# Designing a minibinder for Cmr5

The target is the bacterial CRISPR type III-B/RAMP module-associated protein Cmr5.

Target sequence: MKNLDYFAAKSGQKILAALESMDKKELEKLINDILLVLHGNGVYACILYLYAREKKKTETAEKLAKEMLGSVRESLGIDFEDLNEKMNNPEDVLRVVNEKICNNTGSLFLVKDLWERTLVYARYGAKAKVKN

Starting binder: STVEEIVEGLSDEQLEKLAKFMLREARRRYGGENPDADEDLLDFDDEVEFSPDDREFAFRIARLMR

Folding the sequences together gives this model.
């Protein structure tokens, strides 16, 4: 079985690919801000932040949440049930995050660890592209 | 859950204030702890002042989400 570091590196690359059109310095700053919110406020707050920071345009939040939750599904086997249909509705995404991740201390700890590693790897990748 | 009910009742303006508050506090507490962070990444956007009522409200919500 592959470890969380493998899935974190994979999801970090998927985030960079999904947000390829975004200015790379802005992407690096966004990833760093998300990492800070995750560290200081936790998993639920992290997802809330993604959608709340730019309520009028949810495309970036949808792409980030899709890759981050997809990594949870792949690494921990958690089924979010019709996740793609939920991405444009923050209330639905927050509900499944609460029900499937936040209801269990073990899952909560593992997901926080997974996403912290993911965002560190994505931040490094975005920083490297700024120098290109 | 109780957190979900509270969050669902917030206006778009209240949600944006909550998001800005969470980020500002996280930057204040943890912004210097990441050894790989550029100092430019830790620059705050235009300063946002929160009234005492807004701060108390945001603190309460943030604690419930932890």
């Amino acid at each position: 079985m592959k470890n969380l570091d493998y899935f974190a590196a994979k999801s970090g690359q998927k985030i960079l690919a999904a947000l390829e059109s975004m200015d790379k310095k802005e992407l690096e700053k966004l990833i760093n801000d998300i990492l800070l919110v995750l560290h200081g406020n936790g998993v639920y707050a992290c997802i809330l932040y993604l959608y709340a920071r730019e309520k009028k345009k949810t495309e970036t939040a949808e792409k980030l949440a899709k890759e981050m939750l997809g990594s949870v599904r792949e690494s921990l086997g958690i089924d979010f049930e019709d996740l793609n249909e939920k991405m444009n509705n923050p209330e639905d995404v927050l509900r499944v995050v609460n029900e499937k991740i936040c209801n269990n201390t073990g899952s909560l700890f593992l997901v926080k660890d997974l996403w912290e590693r993911t965002l560190v790897y994505a931040r490094y990748g975005a920083k490297a592209k700024v120098k290109n | 859950s109780t957190v979900e009910e509270i969050v669902e009742g917030l206006s778009d303006e209240q949600l944006e204030k909550l998001a800005k508050f969470m980020l500002r506090e996280a930057r204040r507490r943890y912004g210097g702890e990441n050894p790989d962070a550029d100092e430019d990444l830790l620059d705050f956007d235009d300063e946002v002042e929160f009234s005492p009522d807004d701060r108390e409200f945001a603190f309460r919500i943030a604690r419930l989400m932890r």

All structures here are computed models of the target with its binder, and the binding outcomes are predictions drawn from them, not measurements.

## A19Q/R27E/L41S

Q: What does A19Q/R27E/L41S do to the starting binder, the first incumbent?

A: Predicted affinity decreases sharply, and the variant cannot be placed reliably. In the incumbent, A19 fits against target Y49 and A52, R27 pairs with target D33, and loop residue L41 rests on target E28, K29 and N32. Crowding at 19, charge reversal at 27 or lost packing at 41 could each be responsible.

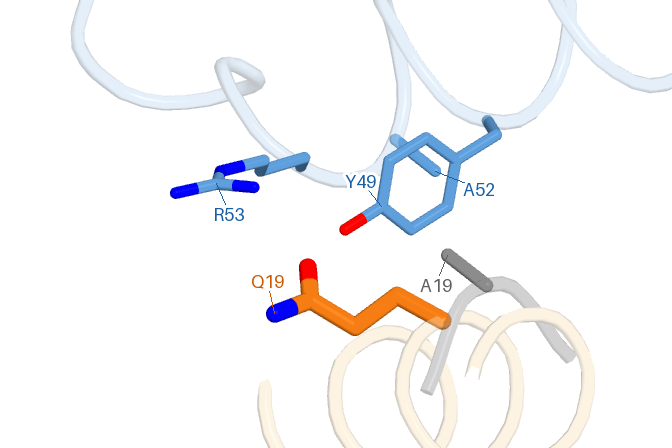
A19Q beside target Y49, A52 and R53, with the old side chain gray, the new one orange and target residues blue. Throughout, dashed lines are the polar contacts of just the one model drawn; the text follows the consensus of the predictions, so the two can differ.

## L15N/Y30F/R66K

Q: How does L15N/Y30F/R66K fare?

A: It brings a large predicted loss, with no dependable binding geometry. In the incumbent, L15 grazes target L48 and A52, Y30 lies against target H39 and G40, and R66 meets target N41. Two of the mutations look conservative, and these contacts do not reveal which change matters.

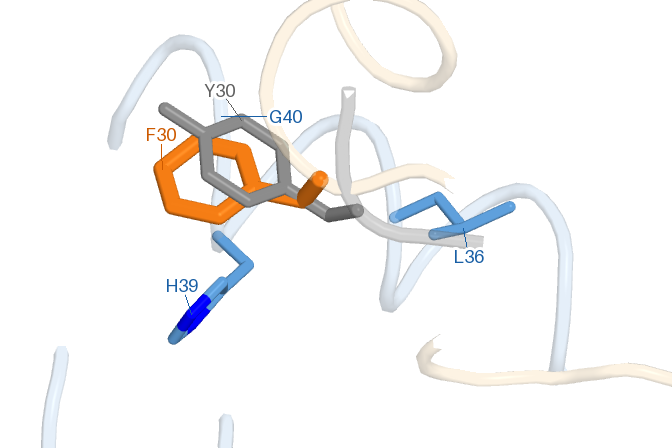
Y30F near target L36, H39 and G40.

## V3L/E16H/A62I

Q: What follows from V3L/E16H/A62I?

A: Predicted affinity increases, making this the incumbent. E16 in helix 2 only brushed the target, whereas H16 hydrogen-bonds to the backbone of target A52 and R53 and packs against R53 and K55. Binder E13 also gains a salt bridge to target K55. L3 keeps valine's contact with target Y44, and I62 stays peripheral. Histidine's hold on the end of a target helix is a plausible cause, though it is not tested alone.

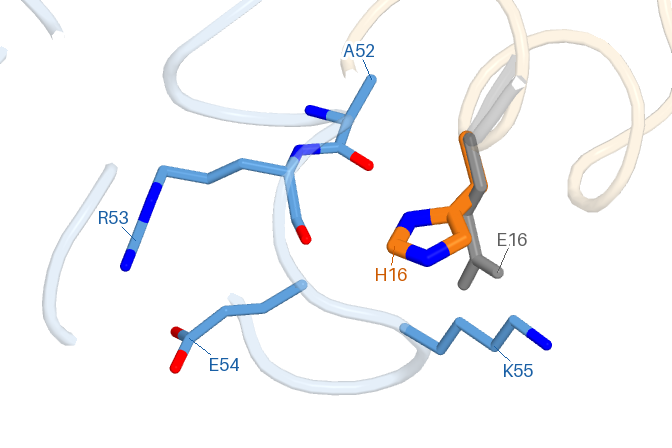
E16H with target A52, R53, E54 and K55.

## E4D/A26S/R29K

Q: And E4D/A26S/R29K, added to those mutations?

A: The variant is expected to enhance affinity and takes over as incumbent. In helix 1, the shorter D4 keeps a hydrogen bond to target N98 while adding one to Y44 and a salt bridge to R95. S26 still packs against target L36, and its hydroxyl allows hydrogen bonds to that residue's backbone and to target N41. Position 29 stays clear of the target, so the new polar bonds probably explain the gain.

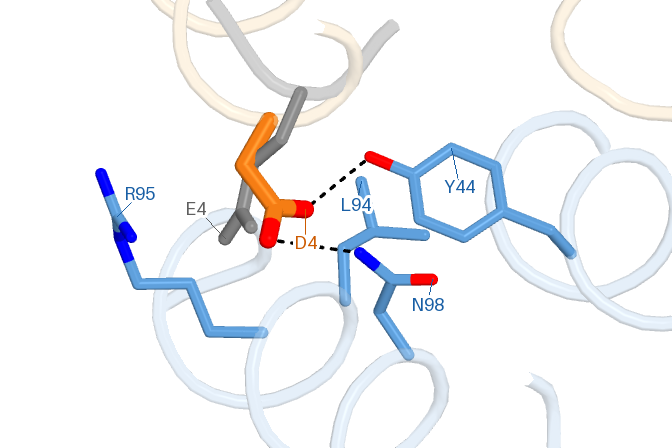
E4D among target Y44, L94, R95 and N98.

## L23M/L41I/M65V

Q: What happens with L23M/L41I/M65V?

A: This is expected to hurt considerably. Each new side chain reaches less of the target: M23 loses target V37, I41 loses target E28 and a backbone hydrogen bond to K29, and the short V65 in helix 3 loses target L48. All remain hydrophobic, which suggests that shape and length matter at these sites.

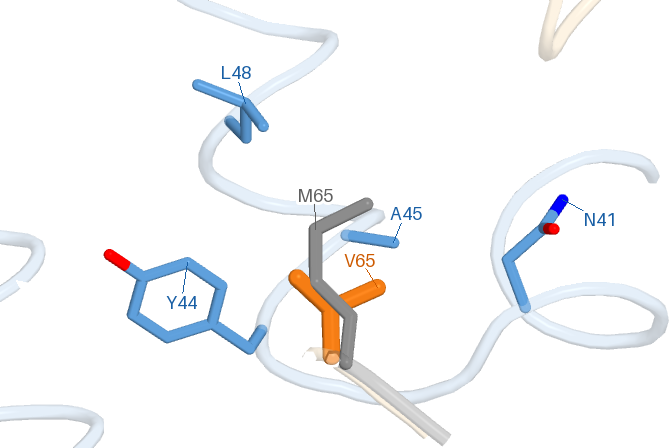
M65V facing target N41, Y44, A45 and L48.

## L3H/D4L/D40W

Q: Where does L3H/D4L/D40W leave the design?

A: Predicted affinity decreases. L4 still touches target Y44 and N98, but without a carboxylate it cannot hydrogen-bond to them or pair with target R95. W40 trades a salt bridge to target K25 for packing on E28, K29 and N32. H3 gains a hydrogen bond to target N98 as binder S1 loses its own. The added packing apparently fails to repay the lost polar contacts.

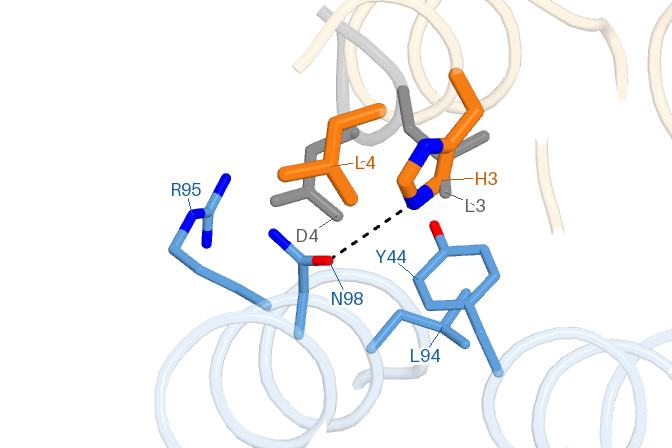
D4L and L3H near target Y44, L94, R95 and N98.

## E33Q/L41F/I62W

Q: What is the effect of E33Q/L41F/I62W?

A: It is expected to reduce affinity. F41 covers target E28, K29 and N32, W62 hydrogen-bonds to target N41, and Q33 gives up only a glancing contact. Elsewhere, binder D36 loses its hold on target Y124, and D4 its packing on target R95. Those indirect changes may outweigh the gains, but the contacts give no clear verdict.

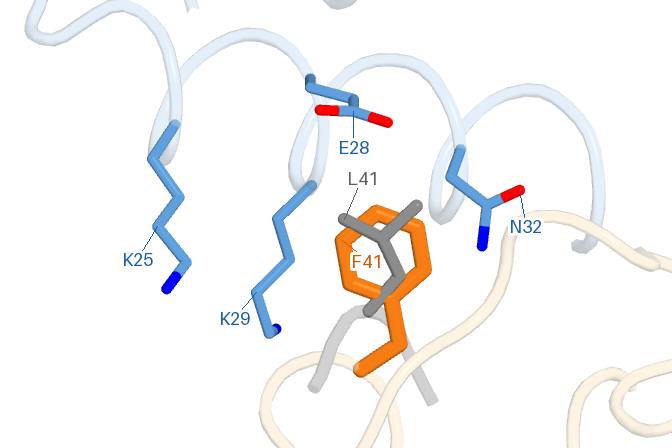
L41F against target K25, E28, K29 and N32.

## E8D/L42M/M65Q

Q: How does E8D/L42M/M65Q compare with the incumbent?

A: Predicted affinity falls steeply. D8 lacks the salt bridge E8 makes to target R95, yet remains near the like charge of target E91. Q65 hydrogen-bonds to the backbone of target N41 but abandons A45 and L48, a nonpolar patch that seems better suited to methionine. Position 42 has little contact to lose.

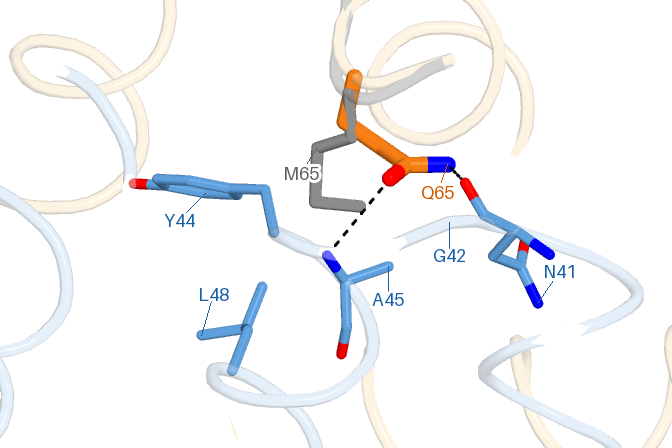
M65Q with target N41, Y44, A45 and L48.

## D4W/H16P/D40L

Q: What comes of D4W/H16P/D40L?

A: The predicted loss is large, and the binder's position becomes uncertain. The mutations remove the side chains that bond to target Y44, R95 and N98 (D4), the backbone of A52 and R53 (H16), and K25 (D40). Proline may also distort helix 2.

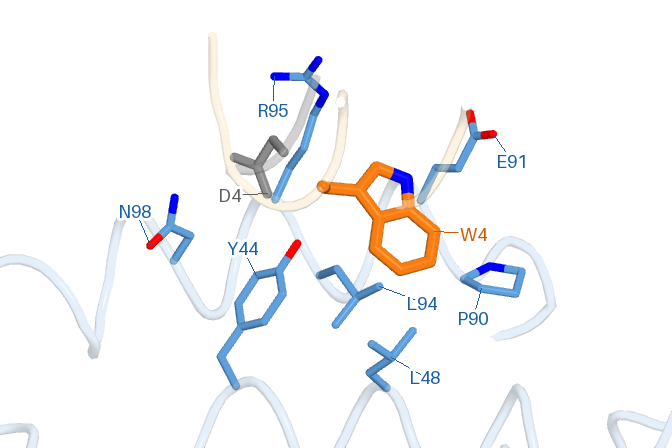
D4W overlaid on the incumbent's pose, near target Y44, E91, R95 and N98.

## D40E/L41F/D43E

Q: What about D40E/L41F/D43E, all in the binder's loop?

A: Predicted affinity is essentially unchanged, so the incumbent stays. E40 preserves the salt bridge to target K25, F41 packs on target K25, E28 and K29, and E43 drops a faint contact. Phenylalanine can evidently be accommodated at 41, which makes it a less likely cause of the predicted loss with E33Q/L41F/I62W.

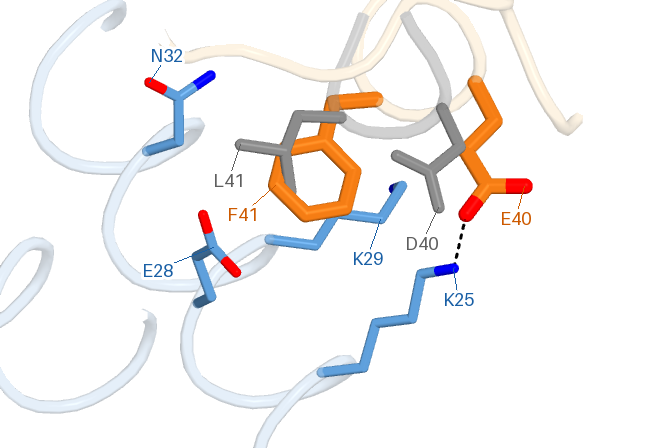
L41F and D40E beside target K25, E28, K29 and N32.

## E8D/S26T/I62P

Q: How does the design respond to E8D/S26T/I62P?

A: These mutations are expected to reduce affinity substantially. D8 again misses the salt bridge to target R95. T26 keeps its hydrogen bond to target N41 but loses the one to the L36 backbone, perhaps because the extra methyl group reorients the hydroxyl. P62 has no lasting target contact, but could disturb helix 3, which carries M65.

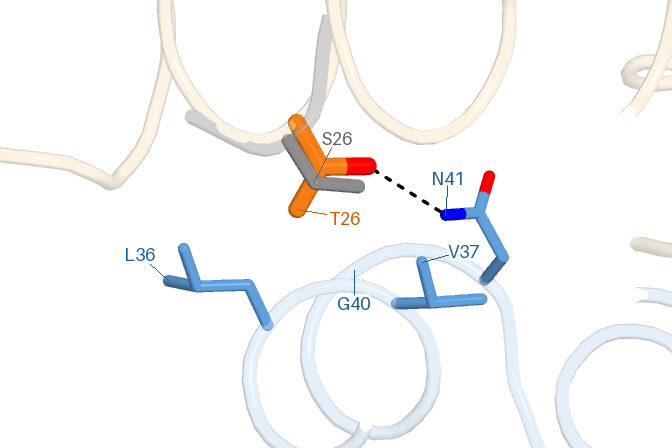
S26T with target L36, V37, G40 and N41.

## L15F/S26K/R66E

Q: What does L15F/S26K/R66E do?

A: Predicted affinity drops markedly, and no reliable complex emerges. S26 sits close against target L36 and N41, where a long, charged lysine probably cannot fit. R66E replaces a side chain that hydrogen-bonds to target G40 and N41 with one of opposite charge, and F15 adds bulk near target L48 and A52. Their effects cannot be separated.

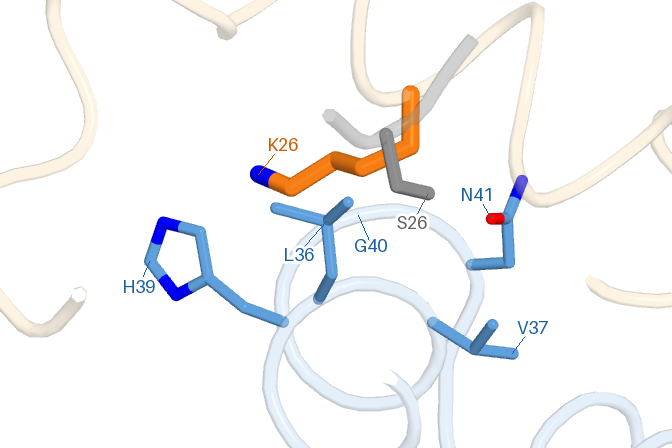
S26K near target L36, V37, G40 and N41.

## L15K/K17R/G32R

Q: What results from L15K/K17R/G32R?

A: There is a predicted gain, and this variant becomes the incumbent. Where L15 only skimmed target L48 and A52, K15 forms a salt bridge with target E91. Neither new arginine contacts the target steadily, while binder Y30 shifts from target H39 and G40 to L36. The new charge pair is the likeliest explanation, particularly as E91 also has the binder's acidic E8 nearby.

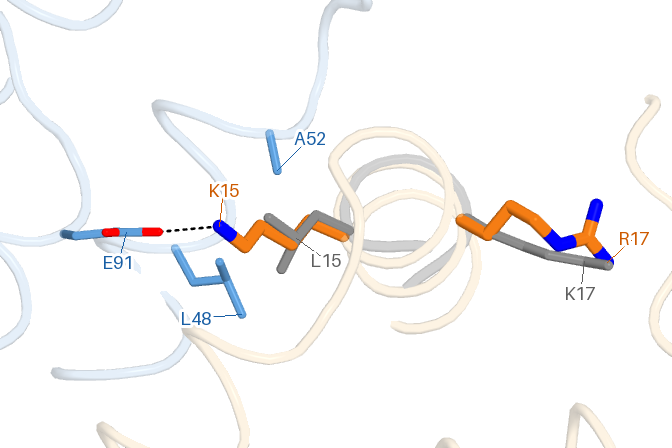
L15K and K17R, with target L48, A52 and E91.

## E13D/A58F/R66N

Q: How does E13D/A58F/R66N perform?

A: Predicted affinity holds about level, and the mutations are not kept. D13 forms a salt bridge with target K55, while F58 stays off the interface. N66 loses arginine's hydrogen bond to the target G40 backbone and merely brushes N41 and its neighbors. Target L48 loses binder M65 but gains M22. These gains and losses may cancel.

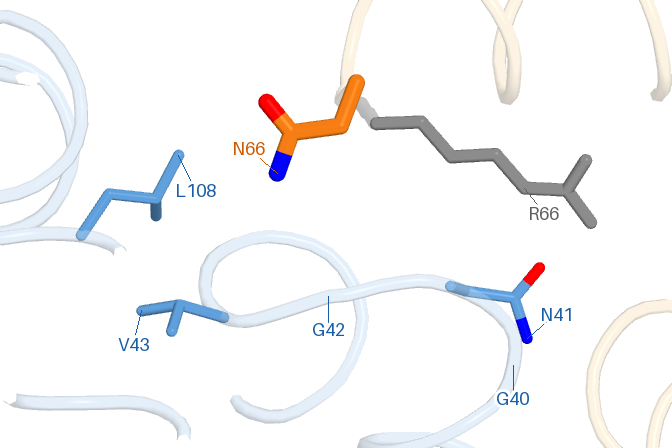
R66N near target G40, N41, G42, V43 and L108.

## E25A/F59G/R66N

Q: What happens when R66N comes in E25A/F59G/R66N?

A: The combination is expected to hurt. N66 again loses the bond to target G40, this time with no new salt bridge to compensate. Positions 25 and 59 make no steady target contact before or after. Replacing phenylalanine with glycine could destabilize helix 3, an effect that interface contacts would not show.

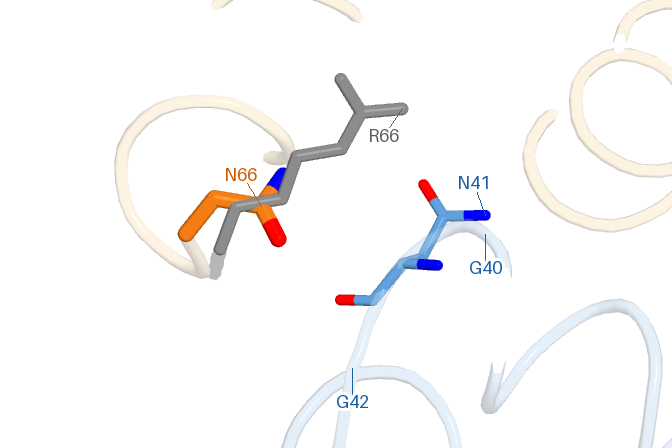
R66N with target G40, N41 and G42.

## E8S/R27K/R66N

Q: And in E8S/R27K/R66N?

A: Predicted affinity decreases. K27 preserves the salt bridge to target D33 and adds packing on target L36. S8 escapes the like charge of target E91 but forfeits the salt bridge to R95, and N66 barely reaches target N41. Since R66N appears earlier in a neutral variant, the change at 8 is a reasonable suspect.

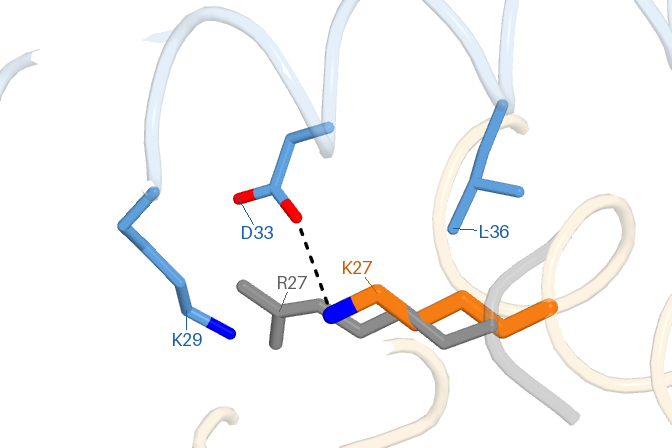
R27K beside target K29, D33 and L36.

## E13K/K15P/Y30N

Q: What is the outcome of E13K/K15P/Y30N?

A: A large loss of affinity is predicted, with no trustworthy placement of the binder. P15 removes the partner of target E91 and may disrupt helix 2. K13 puts a positive charge near target K55, and N30 removes the ring that lay against target L36. Any of these could contribute.

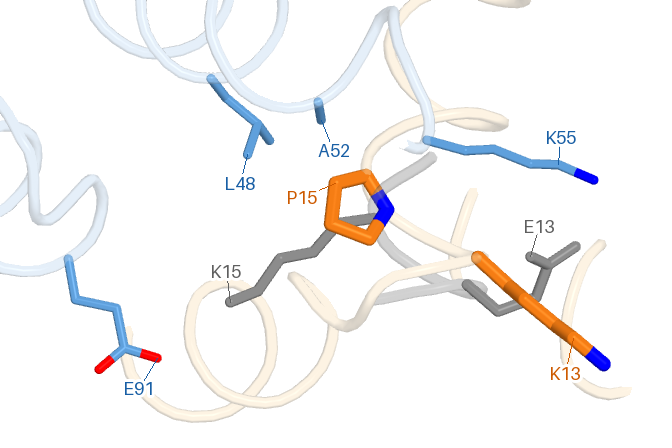
K15P and E13K overlaid on the incumbent's pose, with target L48, A52, K55 and E91.

## L18K/S26W/L41Y

Q: How does L18K/S26W/L41Y turn out?

A: It is expected to reduce affinity greatly, and its binding geometry is unresolved. Tryptophan is probably too large for serine's niche by target L36 and N41. K18 introduces charge near the nonpolar target L48. Y41 resembles the phenylalanine tolerated earlier, so it is a weaker suspect.

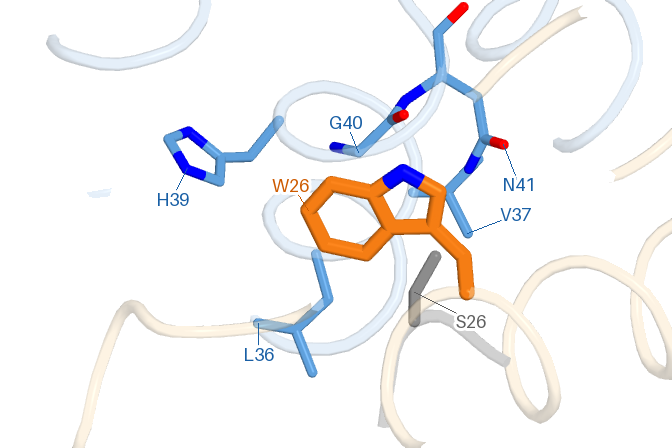
S26W overlaid on the incumbent's pose, near target L36, V37, G40 and N41.

## S1Q/K15N/L23I

Q: What does S1Q/K15N/L23I change?

A: Predicted affinity decreases. Q1 loses the hydrogen bond to target N98, and the shorter, uncharged N15 loses the salt bridge to target E91. I23 keeps leucine's contacts with target D33, V37 and Y49, although binder M65 slips off target L48. The lost polar bonds are the more evident explanation.

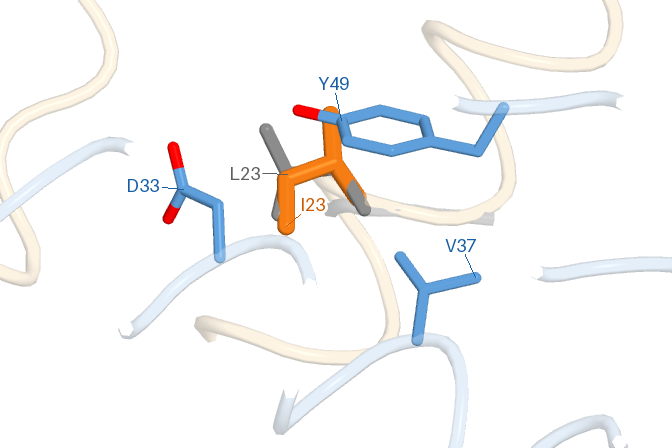
L23I against target D33, V37 and Y49.

## The resulting design

The best design is the incumbent established by L15K/K17R/G32R, which also carries V3L/E16H/A62I and E4D/A26S/R29K. Its modeled interface is confident, and its predicted affinity is far above that of the starting binder.

Final binder: STLDEIVEGLSDEQKHRLAKFMLRESRRKYGRENPDADEDLLDFDDEVEFSPDDREFAFRIIRLMR

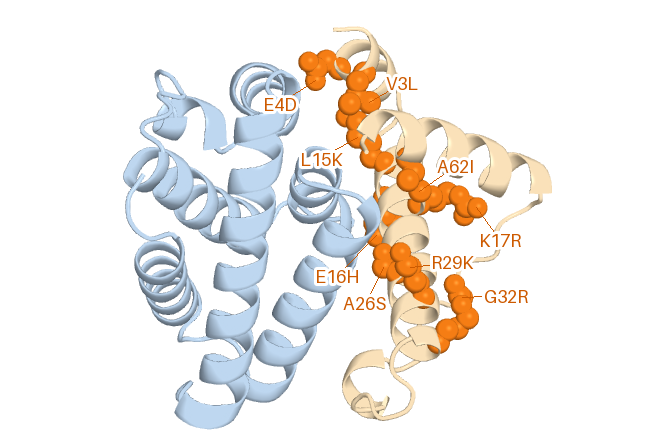
The final complex, with the target pale blue, the binder pale orange and side chains that differ from the start as orange spheres.

## What Cmr5 wants from a binder

Because every variant combines mutations, preferences at single positions are inferences.

The predictions favor a close-fitting nonpolar center. Binder A19, M22, L23 and M65 cover target V37, Y44, A45, L48, Y49 and A52, with L3 and V7 also resting on Y44. Position 65 appears to need a long hydrophobic side chain. Position 26 favors a small one, with serine bonding to target N41 and the L36 backbone.

Around that center, the predictions favor polar groups of matching charge and reach. On the binder, these are serine at 1 for target N98, aspartate at 4 for target Y44 and N98, glutamate at 8 for target R95, and lysine at 15 for target E91. Histidine at 16 bonds to the backbone of target A52 and R53, a basic residue at 27 pairs with target D33, and arginine at 66 reaches target G40. Loop position 41 accepts leucine or phenylalanine against target E28 and K29.

The predictions disfavor variants that put proline in the binder's helices, enlarge 26, shorten 8, make 65 short or polar, or replace the acid at 4 with a hydrophobic residue. Even a chemically similar substitution can cost a contact that depends on exact length or shape.